User: What chemical problem does this site pose for a binder?

Advisor: The target, a DUF4810 domain-containing protein from Aliiglaciecola litoralis, presents a helical surface where glutamates and lysines lie among leucines, isoleucines and tyrosines. A binder has to cover the greasy patches while giving partners to the polar groups it takes away from water.

User: The target sequence is: MYYWGNYSSTLYHYKKNLTDEKLAEHKKSLLEIITKSNELELNTPPGVYAELGYIYYNAGDFIKAEEYISLEAKTYPESQYFMNQILLKINENK

The starting nanobody is: QVQLVESGGGLVQAGGSLRLSCAVSGRPSSNYAMGWFRQAPGKEREFVATISPSGELTLYADSVKGRFTISRDTAKNMVFLQMNSLKIEDTALYYCAVPLNRGLWYAEEPSAYDYWGQGTQVTVSS

In silico complex, binder last:
Amino acid sequence: MYYWGNYSSTLYHYKKNLTDEKLAEHKKSLLEIITKSNELELNTPPGVYAELGYIYYNAGDFIKAEEYISLEAKTYPESQYFMNQILLKINENK
Amino acid sequence: QVQLVESGGGLVQAGGSLRLSCAVSGRPSSNYAMGWFRQAPGKEREFVATISPSGELTLYADSVKGRFTISRDTAKNMVFLQMNSLKIEDTALYYCAVPLNRGLWYAEEPSAYDYWGQGTQVTVSS
């Protein structure tokens, strides 16, 4: 149903060692999941767009953060309340 | 004031390709989503594709997925729709559109879009 690739591995290593290098590896894993899901004609797994949104938010790219959070809310309607709260926070920071 | 001008329509044989362009003027382009819609005679306007303000994210209607590609040149304030493997049912008037609310970049309903071009005709023959 979903393609997760190396998600569990890169998440674990990032959480174990919170460095810019491990974050970059996890971000790359998330982007690869999106690409491979499209190639396999699968939906991007729940939470992947949201995690990318958080990564961009923390990097100060509020435009991309908003784009990804909005897509999570659209793709998974059950997340709309949670994603809307995040969108409010993004808009506070411009 | 935002102005949208489509171009690139025409007559093409089934299986052929066309590239549509949408030029946006009147506002900086980096903050706008842009979408393509189409309308066949006697039918309602339907979603074709959209691209996010940054250009990083795209969405497609199921009927065109794998055949059409939306892209943008943010510096030139232009959006493109590459249409391959065209079918007779792709015959329609094609519109580009922009929502004022960039948070609605993913919207598939025409009512979410505030600015519209006049359209360019695509006719696919057998």
């Amino acid at each position: 149903m979903y393609y997760w690739g190396n998600y569990s591995s890169t998440l674990y290593h990032y959480k174990k060692n919170l460095t810019d290098e491990k974050l970059a590896e996890h971000k790359k894993s998330l982007l690869e999941i999106i690409t491979k899901s499209n190639e396999l004609e699968l939906n991007t797994p729940p939470g992947v767009y949201a995690e990318l949104g958080y990564i961009y938010y923390n990097a100060g790219d509020f435009i991309k953060a908003e784009e990804y959070i909005s897509l999570e809310a659209k793709t998974y309607p059950e997340s709309q309340y949670f994603m809307n709260q995040i969108l409010l926070k993004i808009n506070e920071n411009k | 004031q935002v102005q949208l001008v489509e171009s690139g329509g025409g007559l093409v044989q089934a299986g052929g390709s066309l590239r549509l362009s949408c030029a946006v003027s009147g506002r900086p382009s980096s903050n706008y989503a842009m979408g393509w819609f189409r309308q066949a005679p006697g039918k309602e306007r339907e979603f074709v594709a959209t691209i996010s303000p940054s250009g990083e994210l795209t969405l497609y209607a199921d009927s065109v997925k794998g055949r059409f590609t939306i892209s943008r040149d943010t510096a030139k304030n232009m959006v493109f729709l590459q249409m391959n493997s065209l079918k007779i049912e792709d015959t329609a008037l094609y519109y580009c559109a922009v929502p004022l609310n960039r948070g609605l970049w993913y919207a598939e309903e025409p009512s979410a879009y505030d600015y519209w071009g006049q359209g360019t005709q695509v006719t696919v023959s057998s």

How do they meet?

Advisor: Numbering sequentially along each chain, the binder's CDR2 loop lies against target Lys64, Glu67, Tyr68 and Leu71, while CDR3 reaches Glu66, Ser70 and Lys74. All structures and binding outcomes here are computed predictions, and none has been measured.

User: The first trial is G103I, in the binder's CDR3. How does it fare?

Advisor: It outperforms the start in silico and becomes the running best. Binder Gly103 only grazes target Glu66 and Ser70, and isoleucine similarly brushes Ser70 and Leu87. Binder Trp105, however, gains a hydrogen bond to target Ser70. The branched residue may steady the loop, since its own contacts explain little.

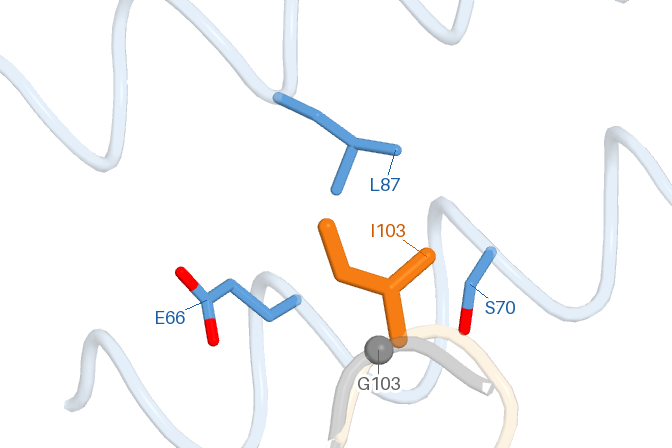
G103I near target Glu66, Ser70 and Leu87, with the old side chain gray, the new one orange and the target's residues blue. These views use one predicted model apiece and draw its polar contacts as dashes; a bond that most other predictions lack is treated as absent in the text.

User: What about S52F, in CDR2?

Advisor: It scores far below the running best. Binder Ser52 rests against target Glu67 and hydrogen-bonds to it. Phenylalanine has no hydroxyl for that carboxylate and needs much more room, which may be why no reliable pose emerges.

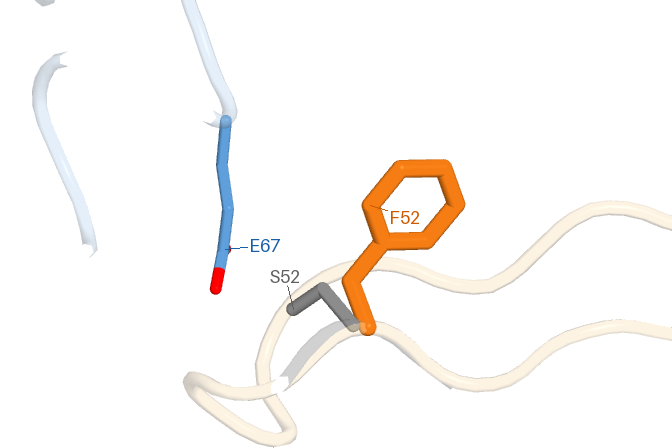
S52F beside target Glu67.

User: And S52K+S54P, both in CDR2?

Advisor: The pair underperforms badly in silico. Both binder serines hydrogen-bond to target Glu67, and Ser54 also bonds through the backbone and touches target Lys64. Proline has neither a hydroxyl nor a backbone NH, while lysine may be too long despite its complementary charge. The pose is uncertain, and the two effects cannot be separated.

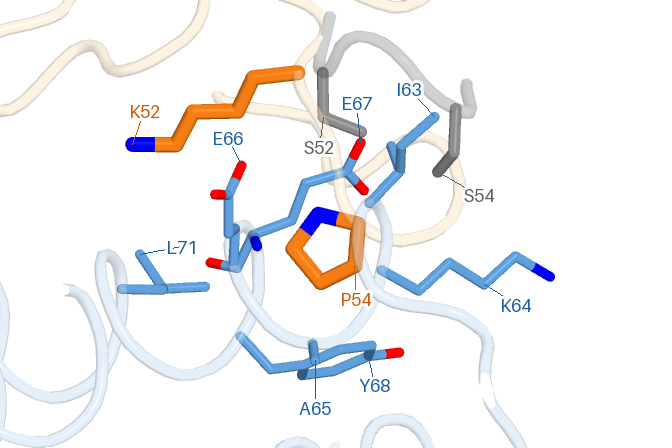
S52K+S54P overlaid on the earlier pose, with the target stretch from Ile63 to Tyr68, and Leu71.

User: How does E56D+R102W do, with a substitution in each loop?

Advisor: It also scores far below the running best. Binder Glu56 hydrogen-bonds to target Tyr56 and Tyr68 and forms a salt bridge with Lys64, partners that the shorter aspartate may struggle to reach. Tryptophan removes binder Arg102's charge, which pairs with target Glu66 but also sits near the like-charged Lys94. With no dependable pose, either substitution could be responsible.

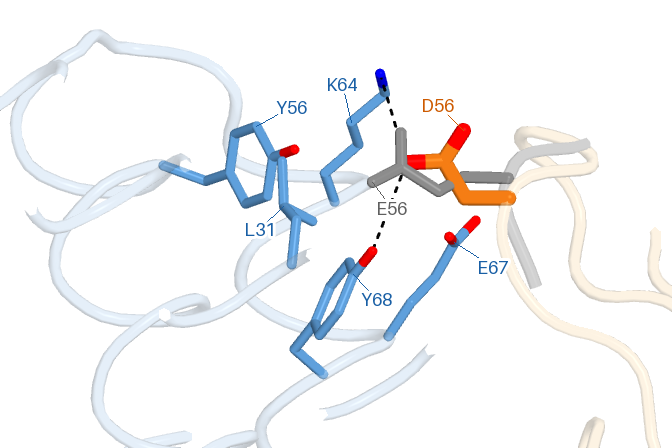
E56D among target Leu31, Tyr56, Lys64, Glu67 and Tyr68.

User: What happens with P53R+E56I in CDR2?

Advisor: This variant underperforms by a wide margin in silico. Binder Pro53 lies against target Glu67, whereas arginine contacts Ile63 and makes a backbone hydrogen bond to Glu67. Binder Trp105 also settles against Glu67. But binder Ile56 retains only packing against target Lys64, losing the salt bridge and the bonds to the tyrosines. That loss plausibly outweighs the gains.

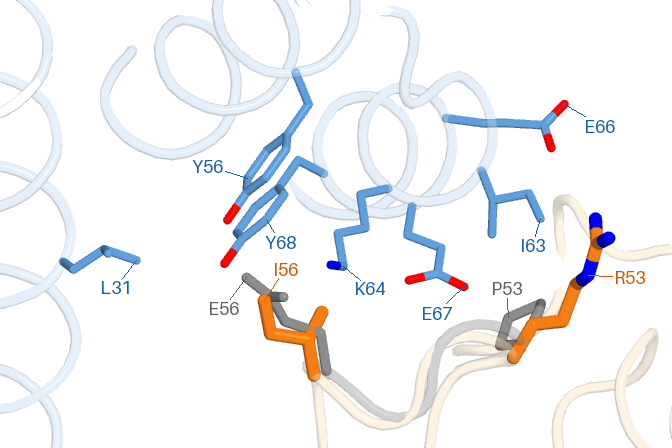
P53R+E56I with target Tyr56, Ile63, Lys64, Glu67 and Tyr68.

User: What does S54R do on its own?

Advisor: It scores well below the running best. Binder Ser54 fits against target Lys64 while bonding to Glu67. Arginine could in principle pair with that glutamate, but it is far larger and brings positive charge toward the lysine. Crowding or repulsion is only an inference, as the complex cannot be modelled with confidence.

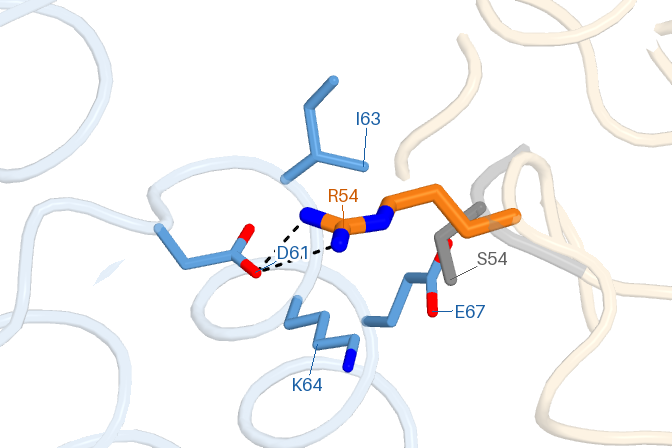
S54R near target Asp61, Ile63, Lys64 and Glu67.

User: And S52Y+W105F?

Advisor: In silico, it heavily underperforms. Tyrosine keeps a hydroxyl at binder position 52, but far from where serine holds it for target Glu67. Binder Trp105 covers target Leu71 and hydrogen-bonds to Ser70 and the Glu67 backbone, and phenylalanine lacks its ring NH. Both substitutions could cost polar contacts, though no trustworthy pose shows which matters.

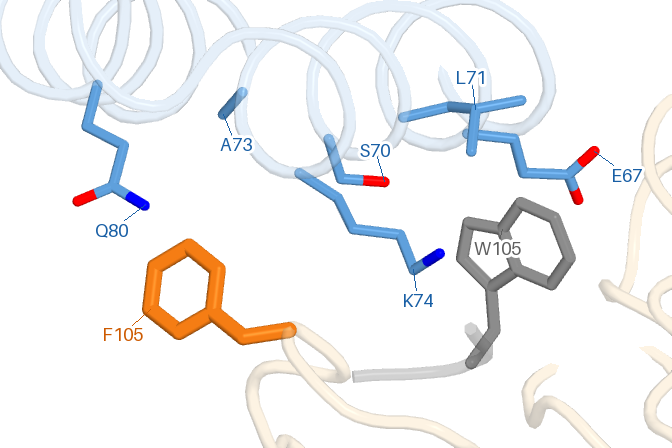
W105F overlaid on the earlier pose, near target Glu67, Ser70, Leu71 and Lys74.

User: How about E56V alone?

Advisor: It scores below the running best. Valine still touches target Lys64, but gives up binder Glu56's salt bridge, its hydrogen bonds to target Tyr56 and Tyr68, and its packing against Tyr68. This trial isolates the position and suggests that a small hydrophobic group cannot stand in for a well-placed carboxylate.

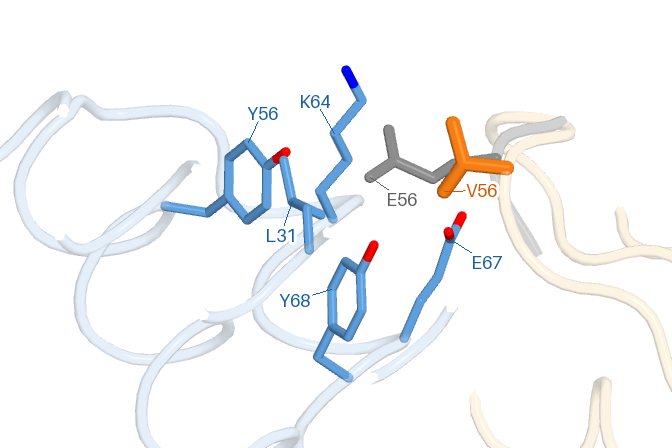
E56V among target Leu31, Tyr56, Lys64, Glu67 and Tyr68.

User: What comes of R102L+Y106K in CDR3?

Advisor: The result is far below the running best. Leucine cannot keep binder Arg102's salt bridge to target Glu66. Binder Tyr106 lies against target Ser70 and Lys74, so lysine there could set like charges together. Both explanations are tentative, because the predicted pose is unreliable.

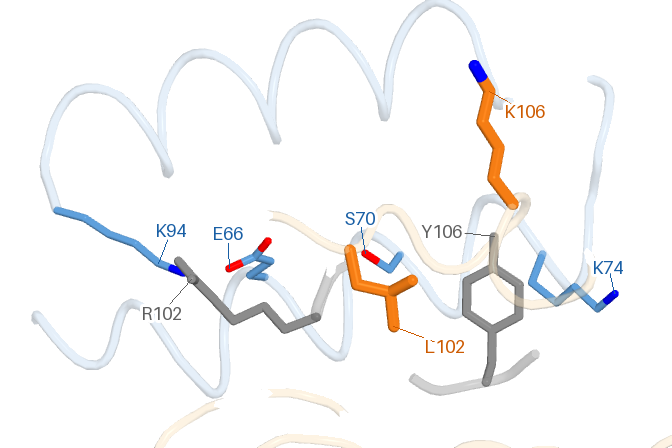
R102L+Y106K with target Glu66, Ser70, Lys74 and Lys94.

User: And P53A+L57G in CDR2?

Advisor: It underperforms sharply in silico. Binder Pro53 contacts target Glu67, and binder Leu57 nestles against Glu67, Tyr68 and Leu71. The smaller residues remove nonpolar surface and probably loosen the loop, which could explain why the variant finds no convincing placement.

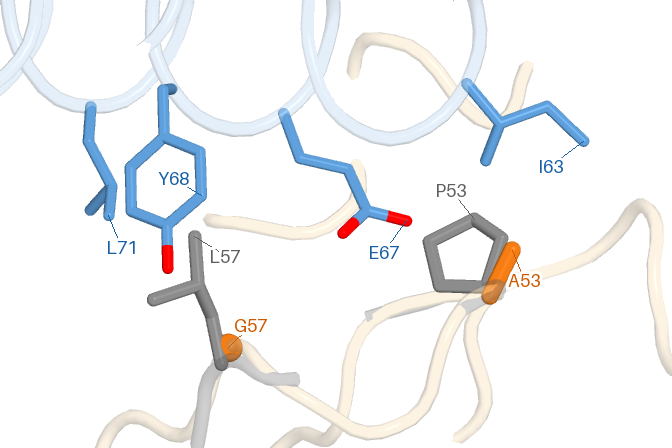
P53A+L57G with target Ile63, Glu67, Tyr68 and Leu71.

User: Where does E56W+Y106S land?

Advisor: It scores a long way below the running best. Tryptophan puts a bulky neutral ring where binder Glu56 engages target Tyr56, Lys64 and Tyr68. Serine removes the ring that binder Tyr106 lays against target Ser70 and Lys74. The pose is unresolved, although losing the carboxylate was already costly in E56V.

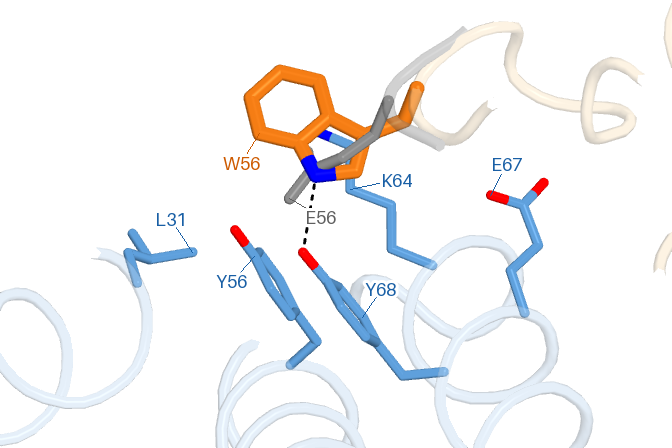
E56W among target Leu31, Tyr56, Lys64, Glu67 and Tyr68.

User: What about Y106H+E108R in CDR3?

Advisor: This pair outperforms the running best in silico and is carried forward with G103I. The pose shifts. Where binder Tyr106 met target Ser70 and Lys74, histidine touches and hydrogen-bonds to Asn38. Binder Glu108 had only a glancing contact with target Lys74 by this stage, whereas arginine packs against Glu41, forms a salt bridge with it and bonds to the Asn38 backbone.

CDR2 adjusts too. Binder Glu56, Leu57 and Leu59 gain contacts with target Leu31, Ile34 and Glu39, respectively. Meanwhile, binder Ser52 loses its packing against target Glu67, and binder Glu56 its packing against Lys64 and Tyr68. A positive charge seems to suit the newly reached acidic patch, but neither substitution can be credited alone.

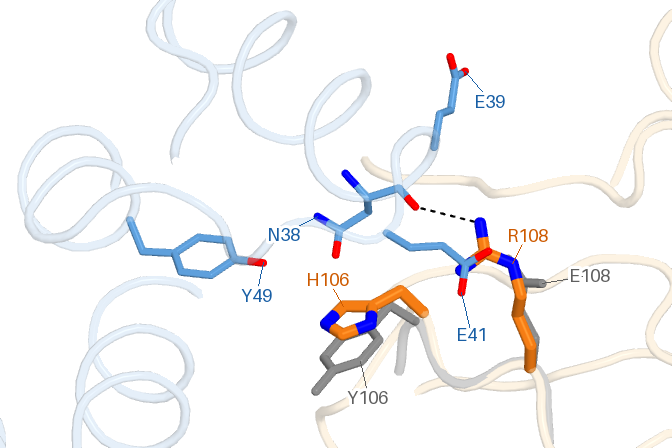
Y106H+E108R with target Asn38, Glu39, Glu41 and Tyr49, the old binder overlaid on the new pose.

User: How does S52V+P53T fare in CDR2?

Advisor: It scores far below the new running best. Valine cannot make binder Ser52's hydrogen bond to target Glu67, and threonine replaces the proline ring that rests on the same residue. Adjacent branched side chains might also distort the turn, but the pose is too uncertain to tell.

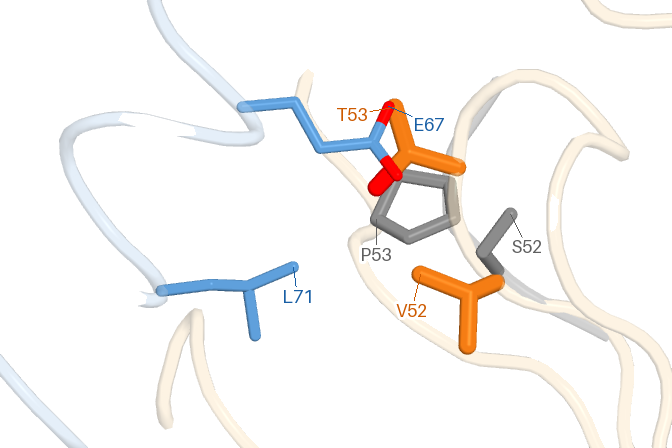
S52V+P53T overlaid on the earlier pose, with target Glu67 and Leu71.

User: And P53W+A107K, one in each loop?

Advisor: It scores above the running best and takes its place. Binder Pro53 touched only target Glu67, while tryptophan spreads across Ile63, Glu66 and Glu67 and makes a backbone hydrogen bond to Glu67. Binder Glu56 regains its packing against target Lys64, binder Leu59 reaches Asn38, and binder Ile103 trades Ser70 for Glu67.

Neither alanine nor lysine at binder position 107 contacts the target consistently. The broad tryptophan ring is therefore the likelier contributor, although this trial does not isolate it.

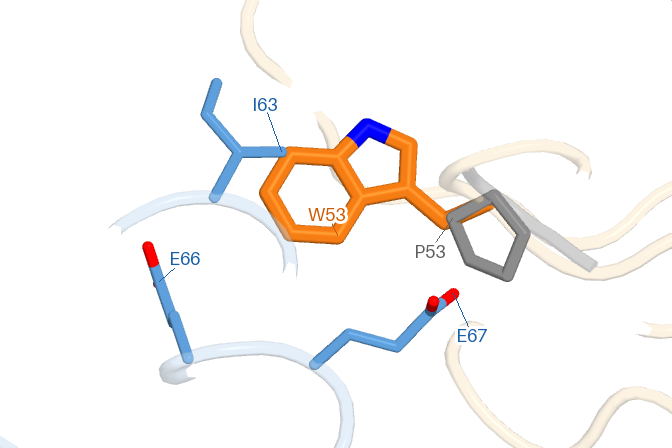
P53W against target Ile63, Glu66 and Glu67.

User: What does S52H do?

Advisor: It greatly underperforms in silico. Binder Ser52 now only skims target Glu67, so a lost contact hardly explains the result, and histidine yields no credible pose. Every replacement tried here is larger than serine, suggesting that space or loop shape is the constraint.

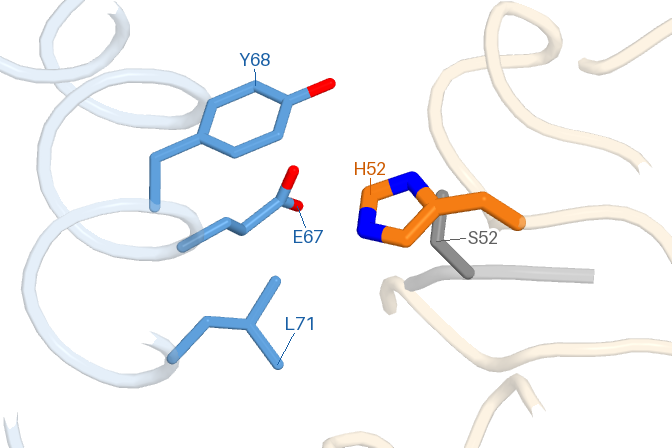
S52H near target Glu67, Tyr68 and Leu71.

User: How about L59N+W105Q, in CDR2 and CDR3?

Advisor: Together they score far below the running best. Binder Trp105 now lies against target Ile34, Asn38 and Leu71 and hydrogen-bonds to Tyr49, and glutamine exchanges all of that for a bond to Thr75. Binder Asn59 keeps leucine's contact with target Asn38 but loses Glu39.

Binder Ser52 and Trp53 gain hydrogen bonds to target Glu67. However, binder Trp53 loses target Ile63, Ile103 loses Glu67, and Arg108 loses its bond to the Asn38 backbone. The new polar bonds apparently cannot make up for the lost packing.

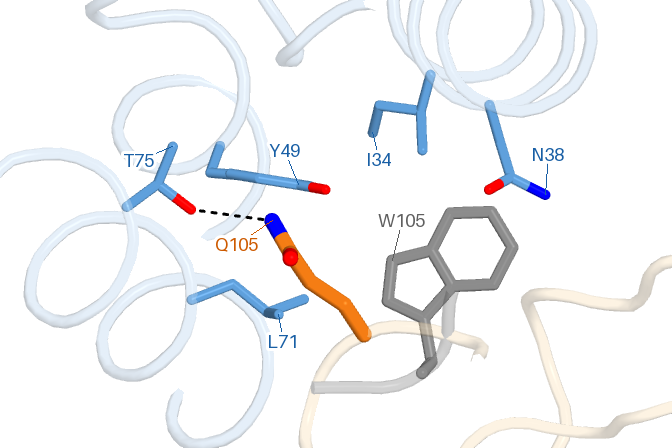
W105Q with target Ile34, Asn38, Tyr49, Leu71 and Thr75.

User: And S52H+S54Q?

Advisor: This combination falls far below the running best in silico. Binder Ser52 has little contact with target Glu67, while Ser54 bonds to it and touches Lys64. Glutamine can hydrogen-bond too, but may be too long. No clear pose results, and since S52H alone does so poorly, glutamine's share is unknown.

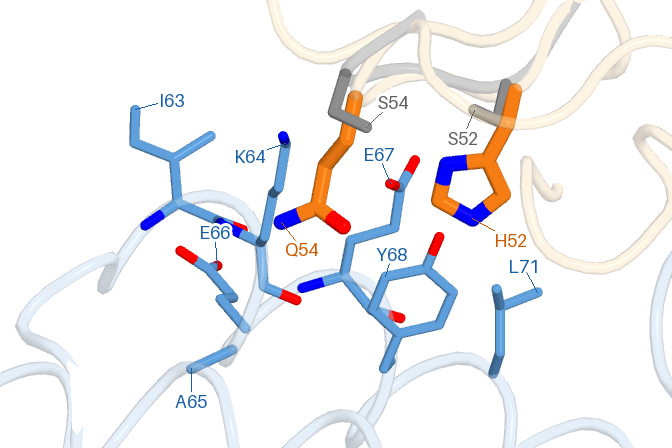
S52H+S54Q overlaid on the earlier pose, with the target stretch from Ile63 to Tyr68, and Leu71.

User: Which design is best overall?

Advisor: The one carrying P53W+G103I+Y106H+A107K+E108R, which scores far above the start and has a confidently predicted interface.

Its sequence is: QVQLVESGGGLVQAGGSLRLSCAVSGRPSSNYAMGWFRQAPGKEREFVATISWSGELTLYADSVKGRFTISRDTAKNMVFLQMNSLKIEDTALYYCAVPLNRILWHKREPSAYDYWGQGTQVTVSS

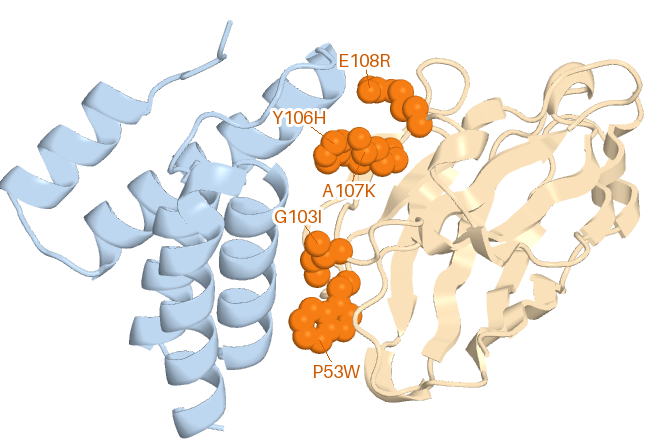
The whole final complex, with the target pale blue, the binder pale orange and the side chains that differ from the start as orange spheres.

User: What does this target want from a binder?

Advisor: In CDR2, the predictions favor small serines at binder positions 52 and 54, the latter bonding to target Glu67, and a glutamate at 56 to engage target Tyr56, Lys64 and Tyr68. Around these they favor nonpolar bulk: binder Trp53 over target Ile63, Glu66 and Glu67, Leu57 against Ile34 and Tyr68, and Leu59 against Asn38 and Glu39.

In CDR3, they favor binder Ile103 against target Glu67, Leu71 and Lys74, and Trp105 covering Ile34 and Leu71 while bonding to Tyr49. Binder His106 and Arg108, supported as a pair, extend the interface to target Asn38, Glu39 and Glu41. Binder Asn31, Lys65 and Leu104 also meet target Glu66, Glu39 and Lys74, respectively, but no trial probes them.

The predictions disfavor enlarging either serine and removing the carboxylate at binder position 56. With less certainty, because the evidence comes from paired substitutions, they also disfavor small or polar replacements for the binder's Leu57, Leu59 and Trp105.